# Fitting a minibinder to a tRNA-specific adenosine deaminase

Let's begin with a tyrosine. It sits on a helix near the start of our target, the tRNA-specific adenosine deaminase from Mahella, offering a ring to pack against and a hydroxyl for hydrogen bonding.

Here is the target: MSDKIDRLYKFMSEAIKEAELAAAEGEVPIGAVVAKGDEIIGRGHNQVEGLHDATAHAEMLAIRQAMAAINDWRLDGCELYTTLEPCAMCTGAMMLCRIEQLIYGAPDLKWGCAGTLYNLPRDRRFDRNIEIIAGIGEQRCEEMLKKFFENRRNDN

And here is our starting minibinder, 65 residues long: EDEREEDMARALEIMEAFARKYGRSPAELIDGRPDSRFADPEPGSPDYRAYQRFRNKYEIIKLLQ

Here is the predicted structure of the unmutated complex.
Amino acid sequence: MSDKIDRLYKFMSEAIKEAELAAAEGEVPIGAVVAKGDEIIGRGHNQVEGLHDATAHAEMLAIRQAMAAINDWRLDGCELYTTLEPCAMCTGAMMLCRIEQLIYGAPDLKWGCAGTLYNLPRDRRFDRNIEIIAGIGEQRCEEMLKKFFENRRNDN
Amino acid sequence: EDEREEDMARALEIMEAFARKYGRSPAELIDGRPDSRFADPEPGSPDYRAYQRFRNKYEIIKLLQ
């Protein structure tokens, strides 16, 4: 089995752990990590409700932590793992901070900009493009979201 | 592992469904033969989404084989 494949599922599992933290906080269960080599240098999970901040997405928090950890806005050589297809804001942030690879689990039919509504990271009109691997752990990521929304409906 | 097997099985299912819905287009699209339904689809349209998902699953199969 390829070391690359083991790495993809390992880091996606870490993003899923962040999504579980979001769910435990009553947030939509979306999680992300930024990896450089074998090291996670940033983690985040959705905190839109808790921070009263519409931009407090898992990806944004993970990217901010990664930049702080290396004291640089340039994340060359880094990969971003996220449980849900990123929106326009987060794909833009990834391009600006030079994330080289995006790995995501579930598609986002409502806001997805990495293959569903648009594919901004692969749009050649931008000065930078990002390699995408879509669907790592897809079913697990989808089920976590479905469970979260079903539980909230039942709690009403 | 179970997740890898699930991802592979899902990818094959989606590619097979694509082939049934759009004919034999997967081989043509993979080999670079254009299909007018996918040559320049409107972003977010059903054809755009189907093609993007097909390409993503093709990449998963290549990765996991």
């Amino acid at each position: 089995m390829s070391d690359k494949i083991d790495r993809l599922y390992k880091f996606m599992s870490e993003a899923i752990k962040e999504a579980e933290l979001a769910a435990a906080e009553g947030e939509v269960p979306i999680g992300a990590v930024v990896a450089k080599g074998d090291e996670i240098i940033g983690r985040g999970h959705n905190q839109v409700e808790g921070l009263h901040d519409a931009t407090a997405h898992a990806e944004m928090l993970a990217i901010r932590q990664a930049m702080a950890a290396i004291n640089d806005w340039r994340l060359d050589g880094c990969e971003l793992y996220t449980t849900l297809e990123p929106c326009a804001m987060c794909t833009g942030a990834m391009m600006l901070c030079r994330i080289e690879q995006l790995i995501y689990g579930a598609p986002d039919l409502k806001w997805g900009c990495a293959g569903t509504l648009y594919n901004l990271p692969r749009d050649r009109r931008f000065d930078r493009n990002i390699e995408i691997i879509a669907g790592i752990g897809e079913q697990r990521c989808e089920e976590m979201l479905k469970k979260f929304f079903e539980n909230r409906r039942n709690d009403n | 592992e179970d997740e890898r097997e699930e991802d592979m099985a899902r990818a094959l299912e989606i590619m097979e469904a694509f082939a049934r819905k759009y004919g034999r287009s997967p081989a043509e699209l993979i080999d670079g033969r254009p299909d007018s339904r996918f040559a320049d689809p409107e972003p977010g349209s059903p054809d755009y989404r189907a093609y993007q998902r097909f390409r993503n699953k093709y990449e998963i199969i290549k990765l996991l084989q």

Every structure and binding effect I describe is computed rather than measured.

That tyrosine is target Y9. Binder helix 1 rests against it, while helix 3 reaches from the target's loop around Y118, past A134, to I5. At each step, a script mutates the running best binder.

## L to V at position 64

Binder L64, on helix 3, leans against target I5. Scored against the running best, the valine variant is predicted to bind worse. Its placement is uncertain, but valine may be too short to reach I5. We keep leucine.

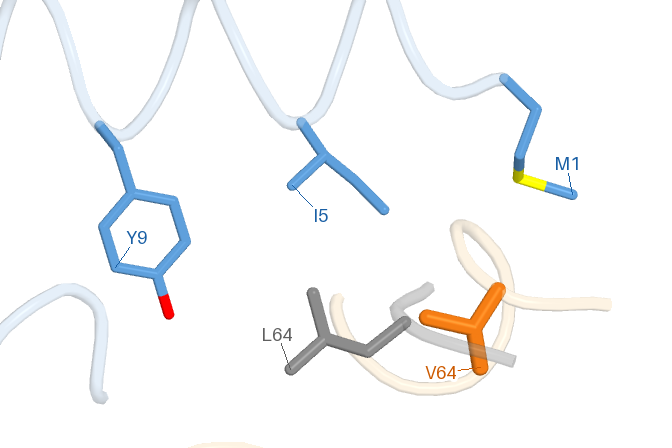
L to V at position 64 near target I5 and Y9, with the old side chain gray, the new orange and the target blue. Each close-up shows one of several predicted models, with close polar atoms joined by dashes; the discussion ignores those that don't recur across predictions.

## D to L at position 7, R to E at 10, G to A at 44

Binder D7 packs against target Y9 and hydrogen-bonds to it and to the G137 backbone. Binder R10 grazes target E138, and loop residue G44 shares a backbone hydrogen bond with target L117.

With these mutations, the binder is predicted to fall far behind the running best. No reliable pose emerges, and we cannot apportion blame.

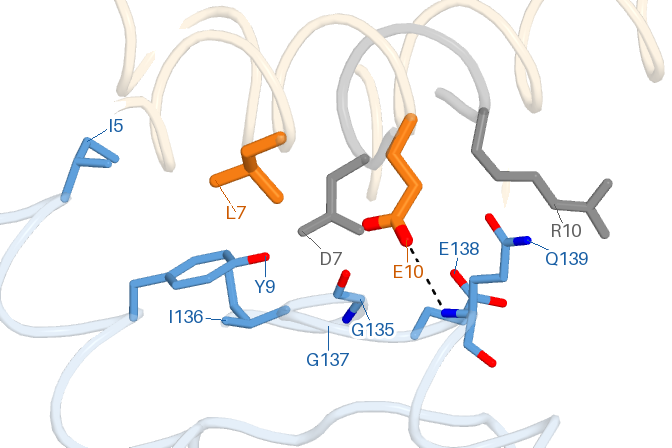
D to L at position 7 and R to E at 10, near target Y9, G137 and E138.

## R to K at position 49

Binder R49, on helix 3, rests on target T116. For lysine, the prediction is a regression. It only brushes target G115 through L117, while binder R55 ends up near target R122. Looser packing and charge repulsion may both contribute.

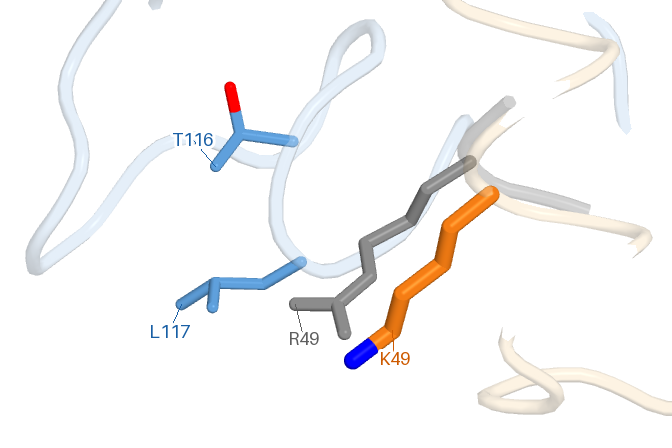
R to K at position 49 near target T116 and L117, with the old binder laid onto the new pose.

## I to V at position 60

Binder I60, also on helix 3, skims target I133 through I136. With valine, modelled recognition is poorer than in the running best. The pose is unresolved, though shrinking the side chain plausibly weakens an already marginal contact.

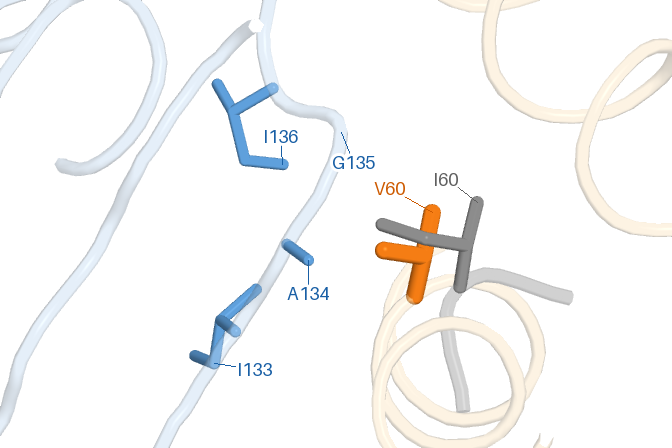
I to V at position 60, beside target I133 through I136.

## D to F at position 7, K to E at 57, L to F at 64

Binder D7 bonds to target Y9 and G137, K57 forms a salt bridge with target E138, and L64 touches target I5. The predicted outcome is a large loss of affinity, with no dependable pose. Lost hydrogen bonds, an acid facing E138 or added bulk could each be responsible.

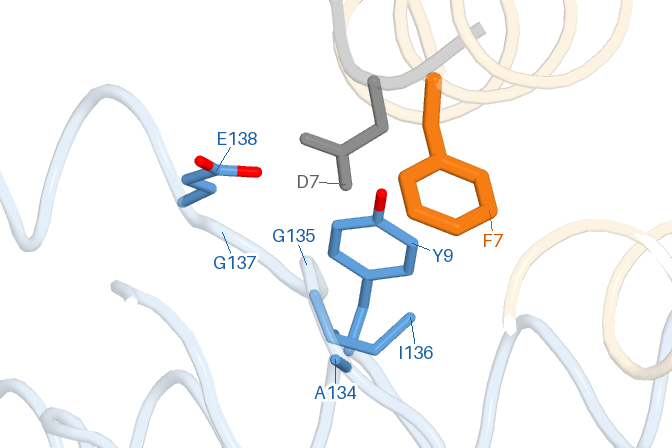
D to F at position 7, near target Y9 and G137.

## E to K at position 3, Y to L at 48, R to H at 49, L to Q at 63

Binder E3 touches target Y9 and pairs with R140. Binder Y48 packs against target Y118 and hydrogen-bonds to the N119 backbone. Binder R49 meets target T116, and binder L63 meets target I5 and L8.

Against the running best, this variant's computed binding is far worse. It cannot be placed confidently, perhaps because contacts are disturbed across the whole interface.

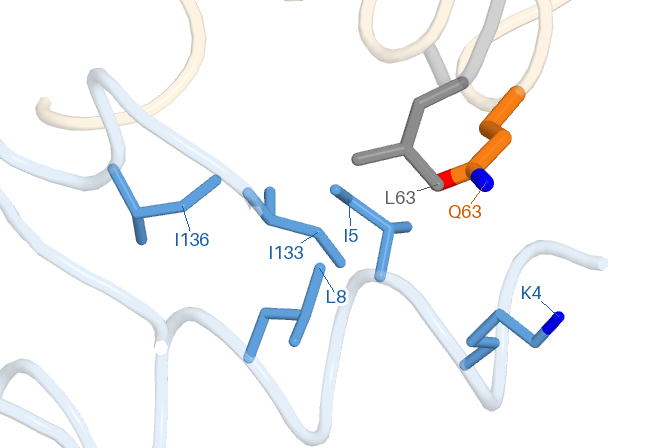
L to Q at position 63, near target I5, L8 and I133.

## D to I at position 7

Now binder D7, partner to target Y9 and G137, changes alone. With isoleucine in place, the binder is predicted to underperform the running best by a wide margin. We have no trustworthy pose, but a hydrocarbon side chain cannot make aspartate's hydrogen bonds, which may explain the loss.

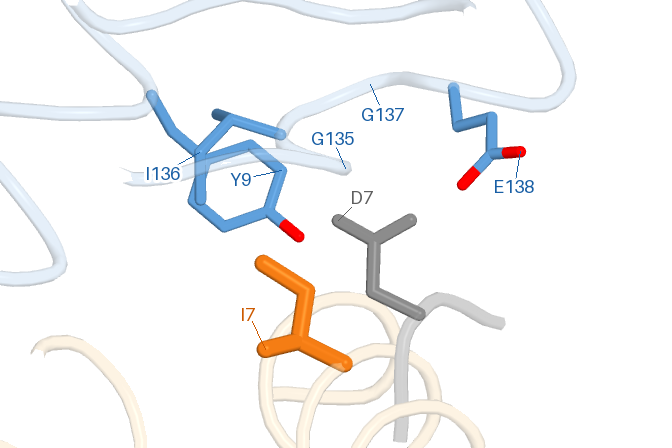
D to I at position 7, beside target Y9 and G137.

## L to Y at position 63

Binder L63, near the end of helix 3, nestles against target I5 and L8. Tyrosine brings a predicted setback. The ring contacts target K4, L8 and I133, while binder R4 leaves target I5 and binder R53 loses its salt bridge to target E138. Some packing is gained elsewhere, but accommodating the ring may shift the binder unfavorably.

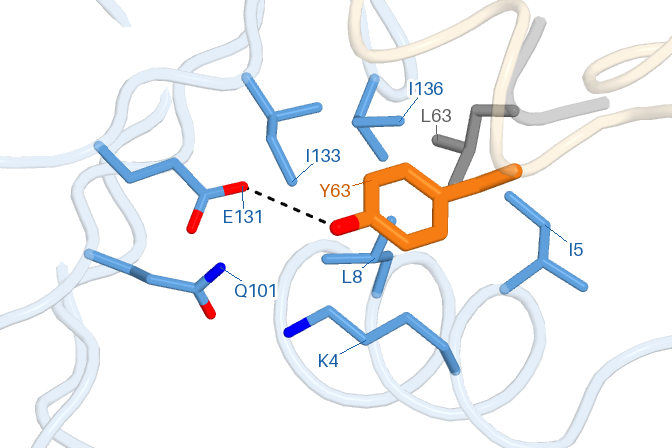
L to Y at position 63, among target K4, I5, L8 and I133.

## E to N at position 6, D to S at 7, Q to D at 52, N to W at 56

Binder E6 grazes target Q139, and D7 bonds to target Y9 and G137. Binder Q52 touches target G115 and hydrogen-bonds to N119, while binder N56 lies on target A134.

Modelled recognition is far poorer than in the running best, still our starting design. The pose is uncertain, and no mutation can be singled out.

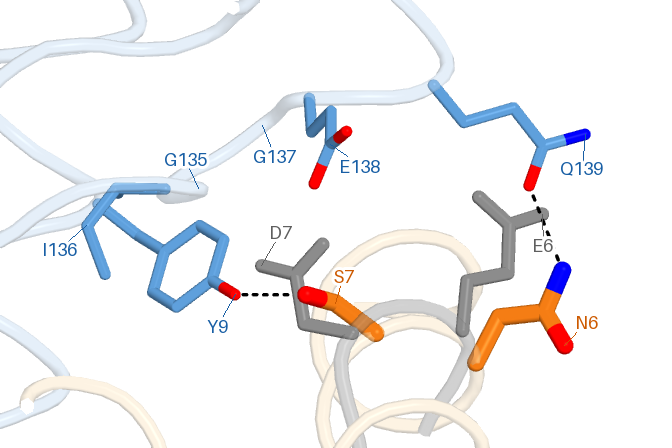
D to S at position 7 and E to N at 6, near target Y9, G137 and Q139.

## Y to W at position 48

Binder Y48, on helix 3, contacts target Y118 and the N119 backbone. For tryptophan, the predicted outcome is a gain of affinity. The hydrogen bond goes, but the larger ring covers target G115, T116, Y118 and N119. Broad packing seems to suit this loop, and we carry W48 forward.

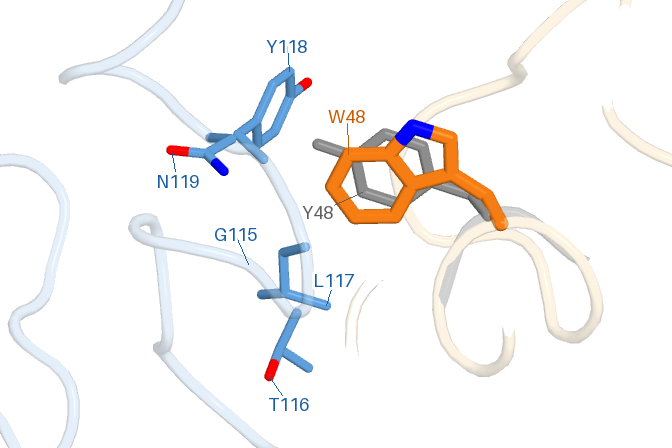
Y to W at position 48, against target G115 through N119.

## L to S at position 63

We return to binder L63, against target I5 and L8. Compared with the new running best, the serine variant is predicted to bind worse. Serine retains only I5. Despite added helix 1 packing, the binder loses contacts from G44, R49 and R53. A small polar residue probably underfills this hydrophobic patch.

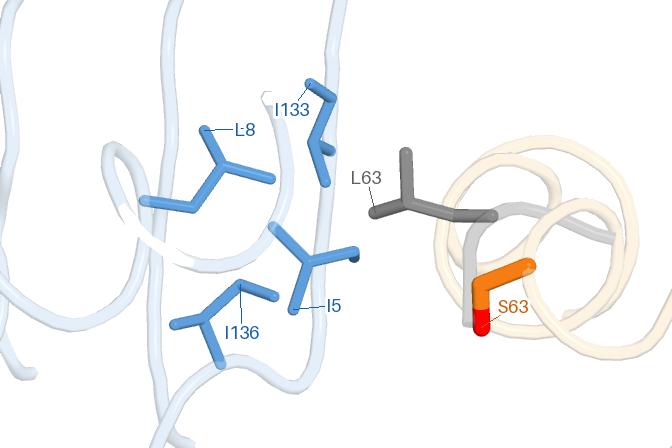
L to S at position 63, near target I5 and L8.

## D to K at position 7

This step reverses the charge of binder D7, beside target Y9 and G137. With lysine, the binder is expected to trail the running best badly. No convincing pose emerges. Lysine cannot accept hydrogen bonds as aspartate does, which may be the trouble.

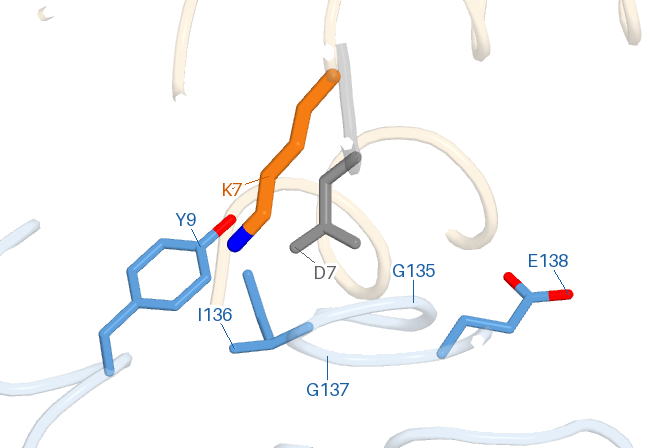
D to K at position 7 near target Y9 and G137, with the variant laid onto the earlier design's pose.

## D to L at position 7

Leucine now replaces binder D7, the partner of target Y9 and G137, with no accompanying mutations. The prediction is a steep regression, without a reliable pose. Leucine has roughly aspartate's shape, suggesting that the polar group is what matters.

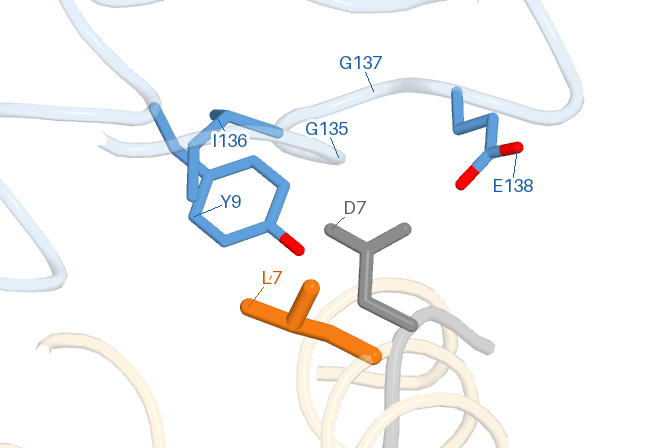
D to L at position 7, beside target Y9 and G137.

## E to K at position 6

Binder E6, on helix 1, only brushes target Q139. With lysine, modelled recognition improves, so K6 joins the running best. It also just brushes Q139, while binder E3 trades its salt bridge with target R140 for packing. These contacts don't explain the gain, though a positive charge may suit the target's nearby E138 and E142.

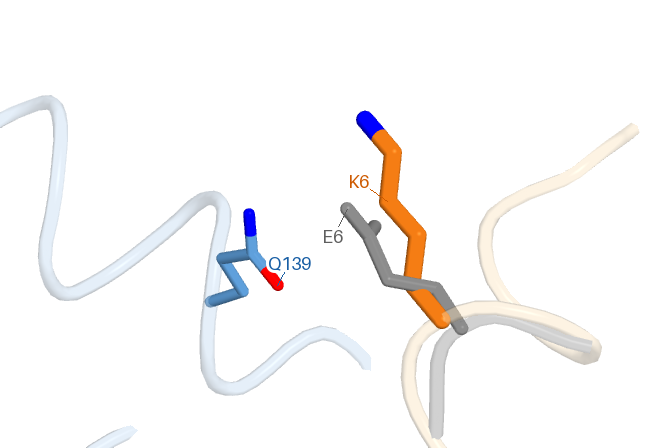
E to K at position 6, beside target Q139.

## L to V at position 63

Binder L63 still sits against target I5 and L8. For valine, the predicted outcome is a loss of affinity. It touches target I133 instead, and among other shifts, binder R4 loses its salt bridge to target D6. Hydrophobicity without leucine's reach seems insufficient.

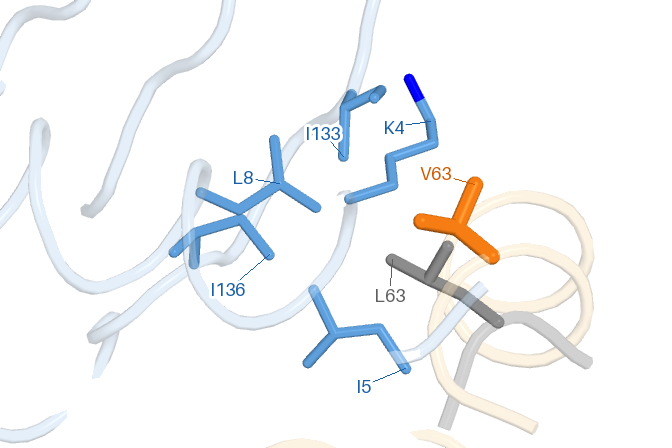
L to V at position 63, among target I5, L8 and I133.

## D to T at position 2, A to E at 27, D to N at 31

Binder D2 and D31 lie in loops and A27 on helix 2, none in steady contact with the target. Scored against the running best, the variant is predicted to bind better, and we keep all three.

The new residues make no steady contact either. Binder R4 loses its bridge to target D6, and binder Q52 its packing on target G115, so the contacts leave this gain unexplained.

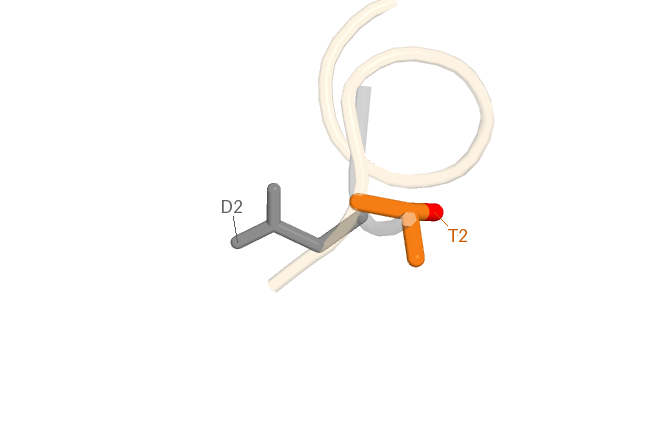
D to T at position 2, with no target residue close enough to draw.

## G to A at position 44, R to H at 53, N to F at 56

Binder G44 bonds to the backbone of target L117, R53 pairs with target E138, and N56 touches target A134. With these mutations, the binder is predicted to fall far short of the running best.

Binder A44 now packs against target L117, H53 hydrogen-bonds to target T116, and F56 covers target A114, G115, I132 and A134. The added packing apparently cannot repay the lost backbone bond and salt bridge, though we cannot separate the mutations' effects.

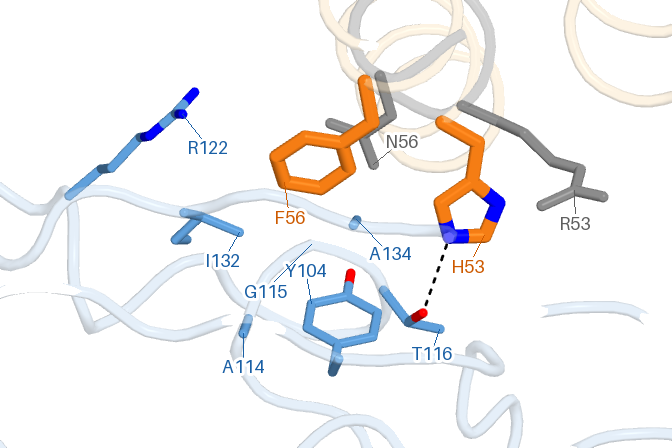
N to F at position 56 and R to H at 53, near target T116, I132 and A134.

## K to M at position 57, E to K at 59, I to L at 60, I to V at 61

All these lie on binder helix 3. K57 pairs with target E138, E59 grazes target R122 and I132, I60 skims target I133 through I136, and binder I61 has no steady contact. The prediction is an improvement, and we keep the set.

Binder K59 forms a salt bridge with target E131 and hydrogen-bonds to the I132 backbone, while binder L60 settles on target G135. Binder M57 gives up the bridge, V61 still has no steady contact, and R10 gains packing on target E138. Better charge matching and fit plausibly help, but the credit belongs to the group.

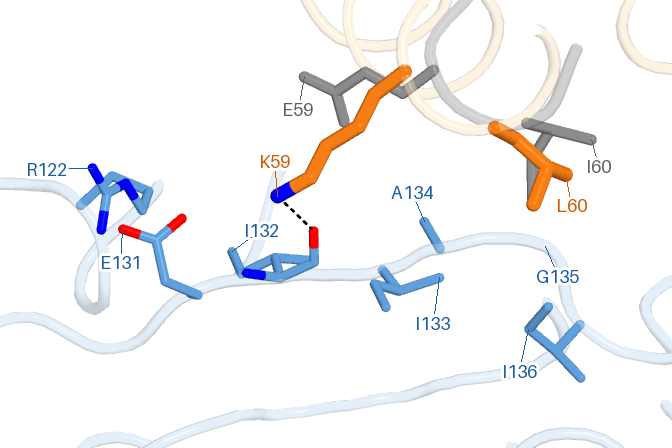
I to L at position 60 and E to K at 59, near target E131, I132 and G135.

## What this target wants

That gives us our overall best design: ETEREKDMARALEIMEAFARKYGRSPEELINGRPDSRFADPEPGSPDWRAYQRFRNMYKLVKLLQ

It is predicted to bind far better than the start, with a confidently modelled interface. It carries T2, K6, E27, N31, W48, M57, K59, L60 and V61.

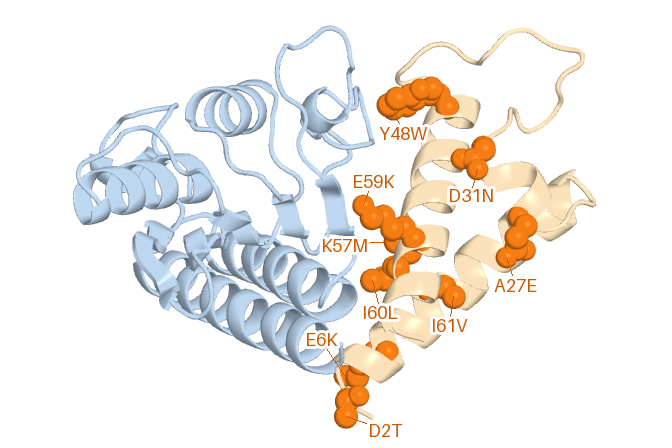
The final complex, with the target pale blue, the binder pale orange and side chains that differ from the start as orange spheres.

So what do the predictions favor? On binder helix 1, they favor aspartate at position 7, hydrogen-bonded to target Y9 and the G137 backbone. Nearby, they prefer lysine to glutamate at 6, and binder R10 ends up bridging target E138 and E142.

On helix 3, they favor tryptophan at 48, spread across the target's Y118 loop, with arginine at 49. Leucines at 63 and 64 suit the hydrophobic patch around target I5. Lysine at 59 and leucine at 60 look useful, as does keeping binder G44 and R53, although that evidence comes only from combined mutations.

The predictions argue against hydrophobic or positive residues at 7, valine at 60 or 64, and either shrinking or enlarging the leucine at 63. They also caution against buying extra packing at the cost of several polar contacts at once.